# How mutations reshaped a nanobody's predicted interface with GpW

The target was baseplate assembly protein GpW from a prophage of Enterobacterales, possibly just one domain of it. The site under study spanned a helical face, adjoining strands and a short loop. The binder was a nanobody (VHH) of 120 residues.

Target sequence: MSTGYTGMNHAGYGTLTDIDHLNQSITDIILTPEGSRVMRREYGSNLPALLDSPANEITRLRCMSAAVIAITRWEPRVAINSVDLTWRNNGSAVLSMSYLIVSTMQSASISVDIQGGKDADN

Starting nanobody: QVQLVETGGGLVQAGGSLRLSCAASGNIGDVIVMGWFRQAPGKQRELVAAIEGDGSINYADSVKGRFTISRDNTKGSVYLQMNSLKPEDTAVYYCAALPRVNIYIARQYWGRGTQVTVSS

Predicted structure:
Amino acid sequence: MSTGYTGMNHAGYGTLTDIDHLNQSITDIILTPEGSRVMRREYGSNLPALLDSPANEITRLRCMSAAVIAITRWEPRVAINSVDLTWRNNGSAVLSMSYLIVSTMQSASISVDIQGGKDADN
Amino acid sequence: QVQLVETGGGLVQAGGSLRLSCAASGNIGDVIVMGWFRQAPGKQRELVAAIEGDGSINYADSVKGRFTISRDNTKGSVYLQMNSLKPEDTAVYYCAALPRVNIYIARQYWGRGTQVTVSS
Repeated sequence: MSTGYTGMNHAGYGTLTDIDHLNQSITDIILTPEGSRVMRREYGSNLPALLDSPANEITRLRCMSAAVIAITRWEPRVAINSVDLTWRNNGSAVLSMSYLIVSTMQSASISVDIQGGKDADN
Repeated sequence: QVQLVETGGGLVQAGGSLRLSCAASGNIGDVIVMGWFRQAPGKQRELVAAIEGDGSINYADSVKGRFTISRDNTKGSVYLQMNSLKPEDTAVYYCAALPRVNIYIARQYWGRGTQVTVSS
């Protein structure tokens, strides 16, 4: 997998490099299993653990909640406007989030490709 | 629906001053950040100043030292004192606010704008 995210600059926020660094932080928080870091056991999200569950609506809502909780806790530079998660047929998921950068009040978005999902209740 | 209402715009000569005010037309709730943007004809809307709930302030480089943002917590209002105005400051000025909808989600609101014209 490449970077696992896609984002865009909507309001003339700095350079693409600044948004890329912020999106990298968001991606890292989402994809780091909670408890996996020696020096910072609470860092990360419960989303990786939830991906072992069936790809159904209940799991989708739990994943969205896990993402929102983790980003709110670990990335204070953003304010979340919306989040959505969709399942793909290949056993992966896409988490989409729109947010505002608090210091500049400018909009941005990110899509994170997430490995996983078990046999779905399609 | 909450609406943001700007006042204080107008015509002023270069070197002059104006004070913009913005108030919400209802209970806006807990506001993470409030600010001012401006848009000149044919240009993109740009940040002028923002003030966060903790008092942190961010100014555009073009206005540092000339403009001062402030808020009145008792009235829930935000202000922009604009001194040493230049013709380049001519624009429609918009108030923006980012209240929380809940502990995780926020939604940005915009005012209708007020015209500021600086003549040479």

All structures and effects described here came from computational prediction, and none was confirmed by experiment. Numbering runs sequentially along each chain and follows no antibody scheme. Each variant was built on the baseline, meaning the best design up to that point, and compared with it.

In the starting model, the nanobody's CDR3 lay against the target's helix at V68, I69 and T72 and its strand residues I80, N81 and L100. CDR1, CDR2 and the framework residues F37 and L47 met the target segment from V102 to M105.

## CDR3 and CDR2 along the target's strands

The CDR3 mutation I105F ranked about level with the baseline. Isoleucine had rested on target I80 and N81, and the larger phenylalanine kept both while also reaching V68, S82 and V83. However, the hydrogen bond from the backbone of binder A106 to target N81 disappeared. There was evidently room for an aromatic ring here, but the wider contact brought no net gain, and the baseline kept isoleucine.

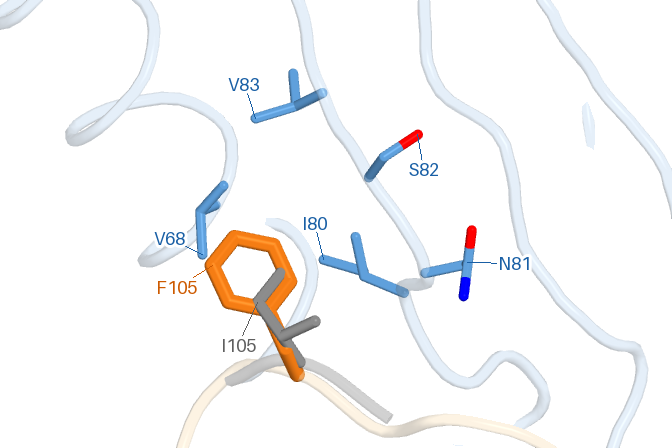
Close-up of I105F with target V68, I80, N81, S82 and V83, showing the old side chain in gray, the new one in orange and target residues in blue. Dashes in these pictures mark polar contacts in a single prediction; the text counts only contacts that most of the models share.

A50R/E52D/A106I was computed to be strongly unfavorable, and the nanobody could no longer be placed reliably on the target. In CDR2, A50 had sat against target M105 and E52 against V102. In CDR3, A106 had hydrogen bonded through its backbone to target N81 and to the backbone of I80. Arginine may have crowded the methionine, aspartate may have fallen short of the valine, or branched isoleucine may have disturbed the backbone pairing. This variant could not separate those possibilities.

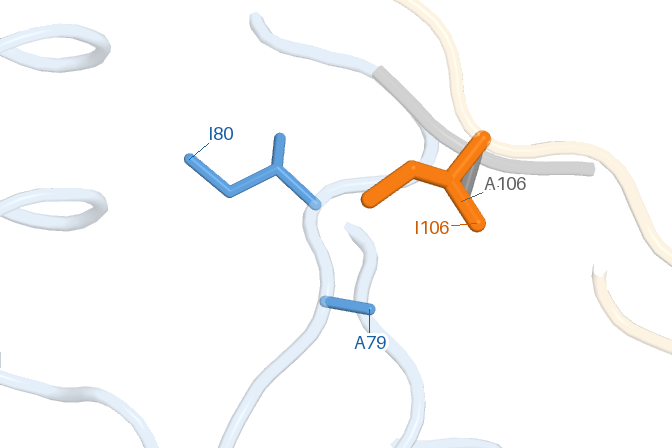
A106I near target A79 and I80, with the variant laid onto the baseline's pose.

With R107N alone, computed binding dropped sharply. This CDR3 arginine had only grazed target N81, yet its replacement left no dependable model of the complex. So faint a contact did not explain the loss. The arginine may have helped shape CDR3 or supplied a useful charge, and it stayed in place.

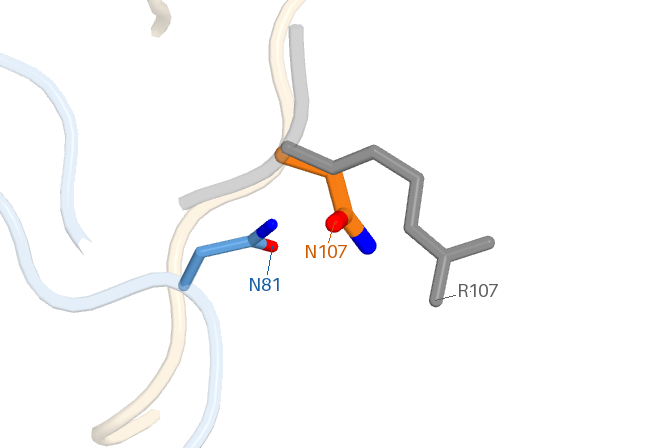
R107N shown beside target N81.

L98I, also in CDR3, ranked better. Leucine had packed against target L100, whereas isoleucine touched both L100 and M105. The two side chains are equal in size and similarly hydrophobic, but isoleucine branches closer to the backbone. That shape probably fitted the space between these nonpolar target residues more snugly. The variant became the baseline.

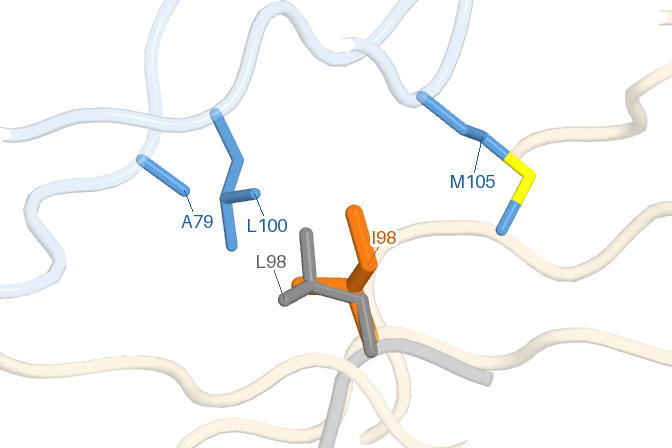
L98I with target A79, L100 and M105.

I103V left computed binding essentially unchanged. Both isoleucine and valine at this CDR3 position only brushed T72 on the target's helix, so removing a methyl group presumably cost little buried surface. The mutation was not carried forward.

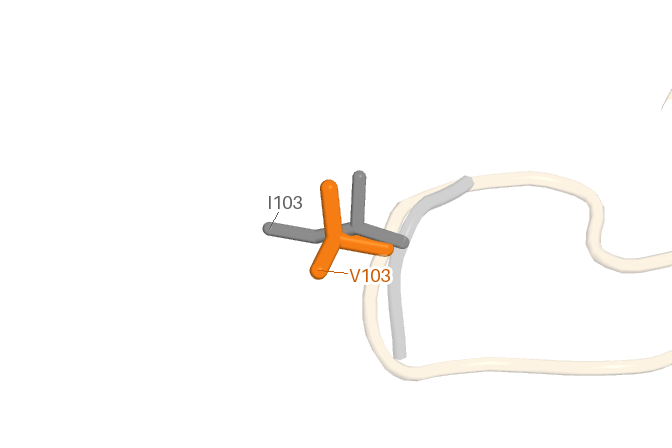
Close-up of I103V, with no target residue near enough to be drawn.

## Around the target's V102 to M105 segment

The predicted effect of N58S in CDR2 was strongly negative. Asparagine had hydrogen bonded to the backbone of target S103, and with serine no trustworthy binding arrangement emerged. Serine can form hydrogen bonds too, but this small side chain may have been unable to hold a suitable geometry against the loop.

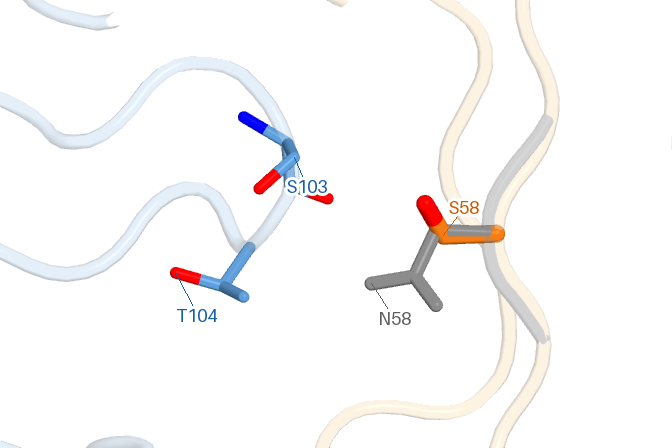
N58S near target S103 and T104, with the variant superimposed on the baseline's pose.

M34A in CDR1 made no real difference to the ranking. Methionine and alanine each made only marginal contact with target M105. This position usually points into a nanobody's own core, which could explain why the interface hardly registered the loss of bulk. The baseline retained methionine.

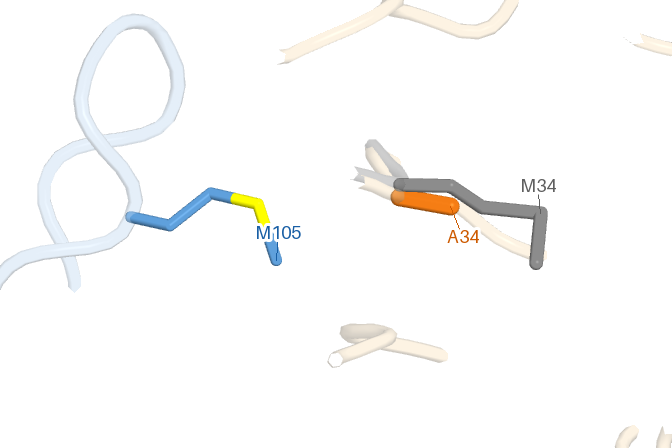
M34A shown with target M105.

Next door, V33K ranked much worse. Valine had packed against target V102 and M105. Lysine still touched M105 and formed hydrogen bonds to the backbone of V102 and S103, but the surrounding packing came apart: binder L47 lost target T104, A50 lost M105, and E52 lost V102. The long, charged side chain seemed to have pushed the loop away from the nanobody, costing more than its hydrogen bonds returned.

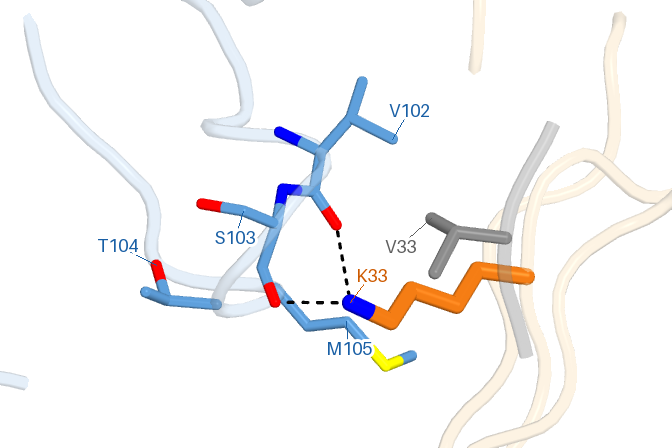
V33K with target V102, S103, T104 and M105.

For V33T/I103P/Q108R, computed binding went up. Threonine, which is about the size of valine, stayed against target M105 and hydrogen bonded to the backbone of V102 without the packing losses seen with lysine. Proline at binder position 103 skimmed target T72, as isoleucine had.

In the baseline, Q108 of CDR3 had packed on target L100 and hydrogen bonded to the backbone of M105. The longer arginine preserved both interactions and added a hydrogen bond to target S107. Binder A96 also came into contact with target M105. The new polar contacts offered a plausible explanation, although proline might also have stiffened CDR3, and no single mutation could be credited. All three entered the baseline.

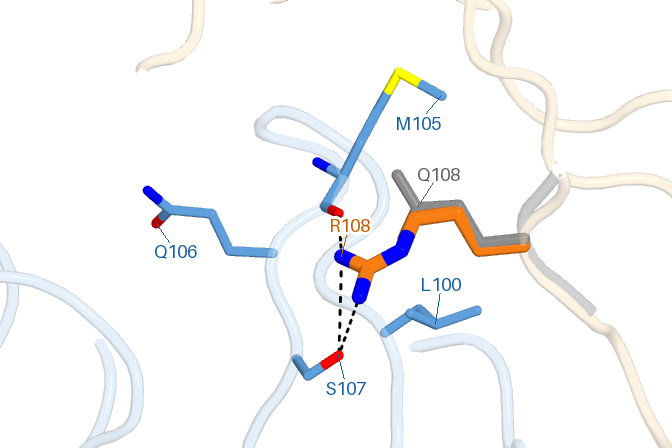
Q108R with target L100, M105, Q106 and S107.

G53R/N58T/I105F was computed to be roughly neutral and was not adopted. Neither glycine nor arginine at CDR2 position 53 made a consistent contact with the target. Phenylalanine again extended from target I80 and N81 to V68, S82 and V83.

Threonine at binder position 58 maintained the hydrogen bond to the backbone of target S103, so asparagine was not the only workable residue, at least in this combination. Because threonine has about the same reach as serine, length alone seemed a poor explanation for the N58S result. Its extra methyl group may have helped orient the hydroxyl, though the baseline had also changed in between.

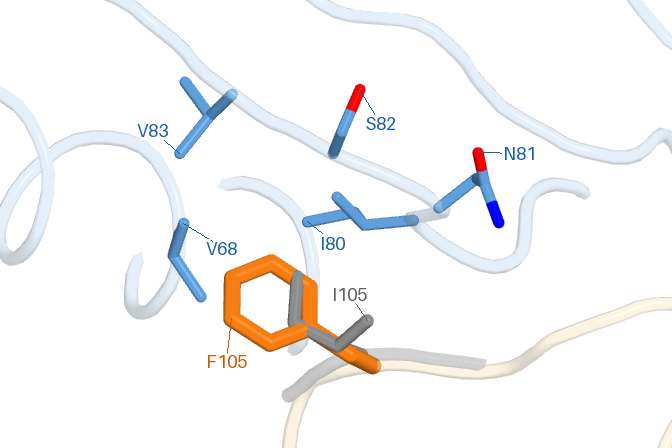
I105F in the triple variant, with target V68, I80, N81, S82 and V83.

## CDR3 and CDR1 across the helix, strands and loop

E52D/A97I/I98W had a large negative predicted effect and yielded no reliable placement of the nanobody. Binder E52 had lain against target V102, A97 had been at the fringe of M105, and I98 had packed on L100 and M105. Tryptophan was a reasonable suspect, since its rigid double ring might not fit a space that accepted leucine and isoleucine. But E52D had now appeared in two variants that lost heavily, and none of these mutations was tested alone.

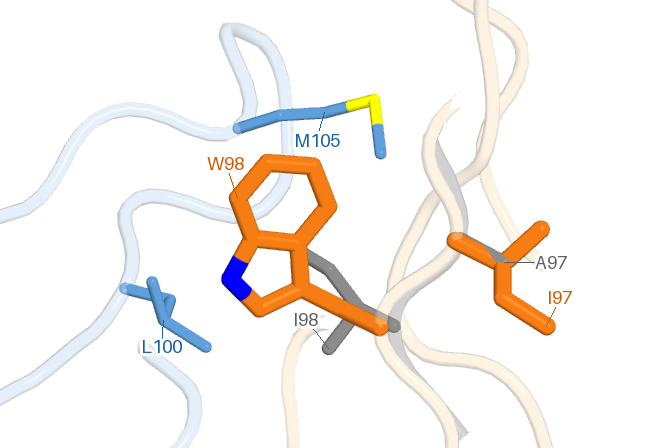
I98W and A97I near target L100 and M105, with the variant laid onto the baseline's pose.

The CDR3 combination Y104K/A106T/R108K ranked far below the baseline. Tyrosine had covered V68, I69 and T72 on the target's helix, while lysine touched only T72. Threonine at binder position 106 retained the backbone hydrogen bonds to target I80 and N81. Lysine at 108 packed on target L100 and M105 and still bonded to the M105 backbone, but lost the hydrogen bond to S107. Replacing an aromatic ring with a charged chain on a largely hydrophobic patch was probably costly, and the missing polar contact may have added to the penalty.

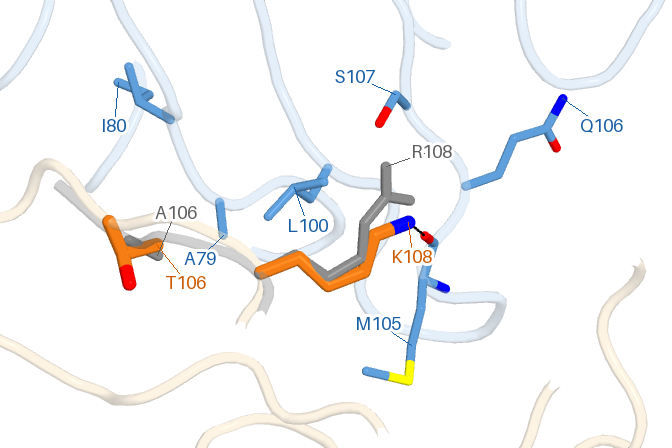
R108K and A106T with target A79, I80, L100, M105, Q106 and S107.

Computed binding held about steady with I32V/M34W/A97F, so the baseline stayed as it was. In CDR1, valine kept isoleucine's contact with target V102 and also touched A79. Despite their bulk, tryptophan at binder position 34 and phenylalanine at 97 remained peripheral to target M105, suggesting that both pointed mostly away from the interface. Position 34 had now accepted both a smaller and a larger residue, although this said little about the nanobody's own stability.

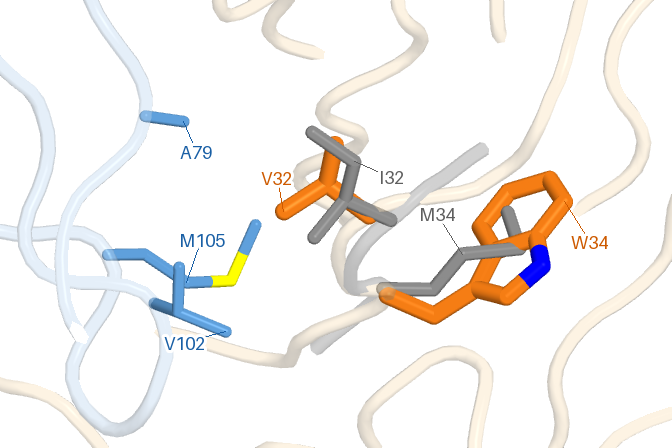
I32V and M34W with target A79, V102 and M105.

T33L/A96S/R107H was computed to be highly unfavorable, and the nanobody settled in a different orientation. Binder T33 had hydrogen bonded to the backbone of target V102 and packed on M105, whereas leucine ended up against V68 and T72 on the helix. Serine at binder position 96 made no steady target contact, where alanine had touched M105. Histidine at 107 grazed target N81 and S82, where arginine had grazed N81 and L100.

Leucine is larger than threonine and lacks its hydroxyl, and serine put a polar group where a methyl had met methionine. Either change, or the loss of arginine, could have unsettled the original arrangement.

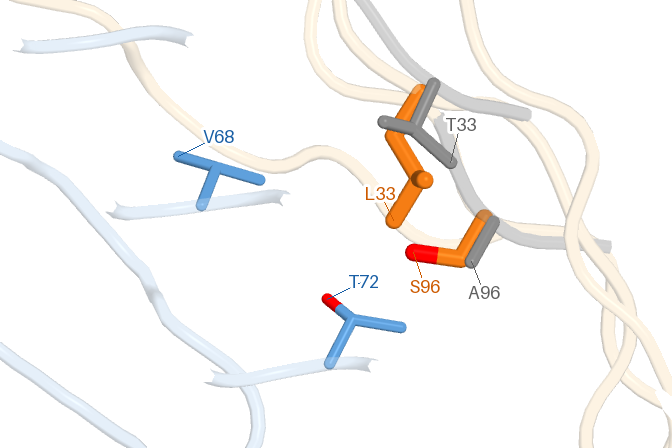
T33L and A96S with target V68 and T72, with the old binder laid onto the new pose.

I105F, tried alone on the current baseline, had no appreciable predicted effect. Once more the ring added target V68, S82 and V83 to isoleucine's contacts with I80 and N81. No loss of the hydrogen bond from binder A106 appeared this time, so that trade could not be the whole reason phenylalanine brought no gain. The contacts left the result unexplained, and isoleucine remained.

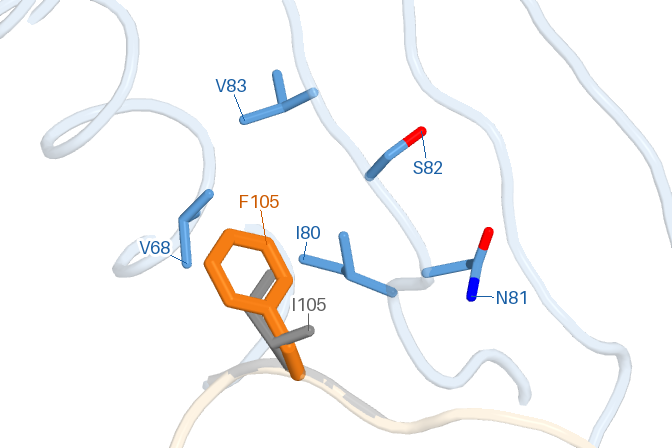
I105F as a single mutation, with target V68, I80, N81, S82 and V83.

A96W sent computed binding steeply down. The small alanine at the base of CDR3 had rested directly against target M105, and tryptophan produced no credible model of the complex. The ring probably intruded on the space that the methionine occupied.

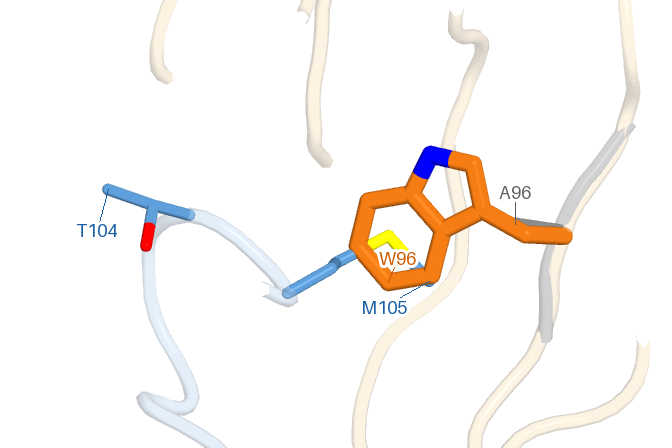
A96W near target T104 and M105, with the variant superimposed on the baseline's pose.

## The overall design and what GpW wanted

The best design carried V33T/L98I/I103P/Q108R. It ranked far better than the starting nanobody, and its interface was predicted with confidence.

Final nanobody: QVQLVETGGGLVQAGGSLRLSCAASGNIGDVITMGWFRQAPGKQRELVAAIEGDGSINYADSVKGRFTISRDNTKGSVYLQMNSLKPEDTAVYYCAAIPRVNPYIARRYWGRGTQVTVSS

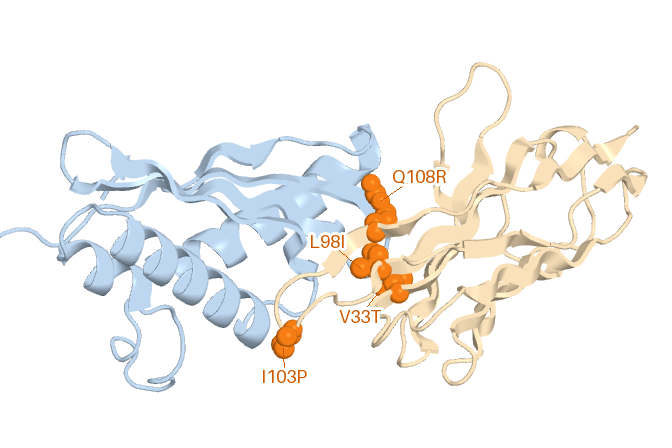
The whole final complex, with the target in pale blue, the binder in pale orange and side chains that differ from the start as orange spheres.

The predictions favored a close, mostly nonpolar enclosure for target M105, formed by binder T33, F37, A50, A96 and I98. Within it they preferred a compact residue at 33, a small one at 96, and isoleucine over leucine at 98. Along the target's loop, the best design had binder I32 and E52 against V102, L47 against T104, and hydrogen bonds to the backbone from T33 and N58. Threonine also served at 58 in one combination.

On the helix and strands, the favored arrangement placed aromatic binder Y104 over target V68, I69 and T72, a hydrophobic residue at binder position 105, and the backbone of A106 against target I80 and N81. Binder R108 lay across target L100 and reached M105 and S107 with hydrogen bonds.

The clearest changes to avoid, each tested alone, were V33K, N58S, A96W and R107N. Mutations such as A50R, E52D, I98W and Y104K were suspect only as parts of combinations, while binder positions 34, 53 and 103 appeared permissive. Overall, the predictions favored side chains that fitted the existing space and added hydrogen bonds without disturbing the packing around them.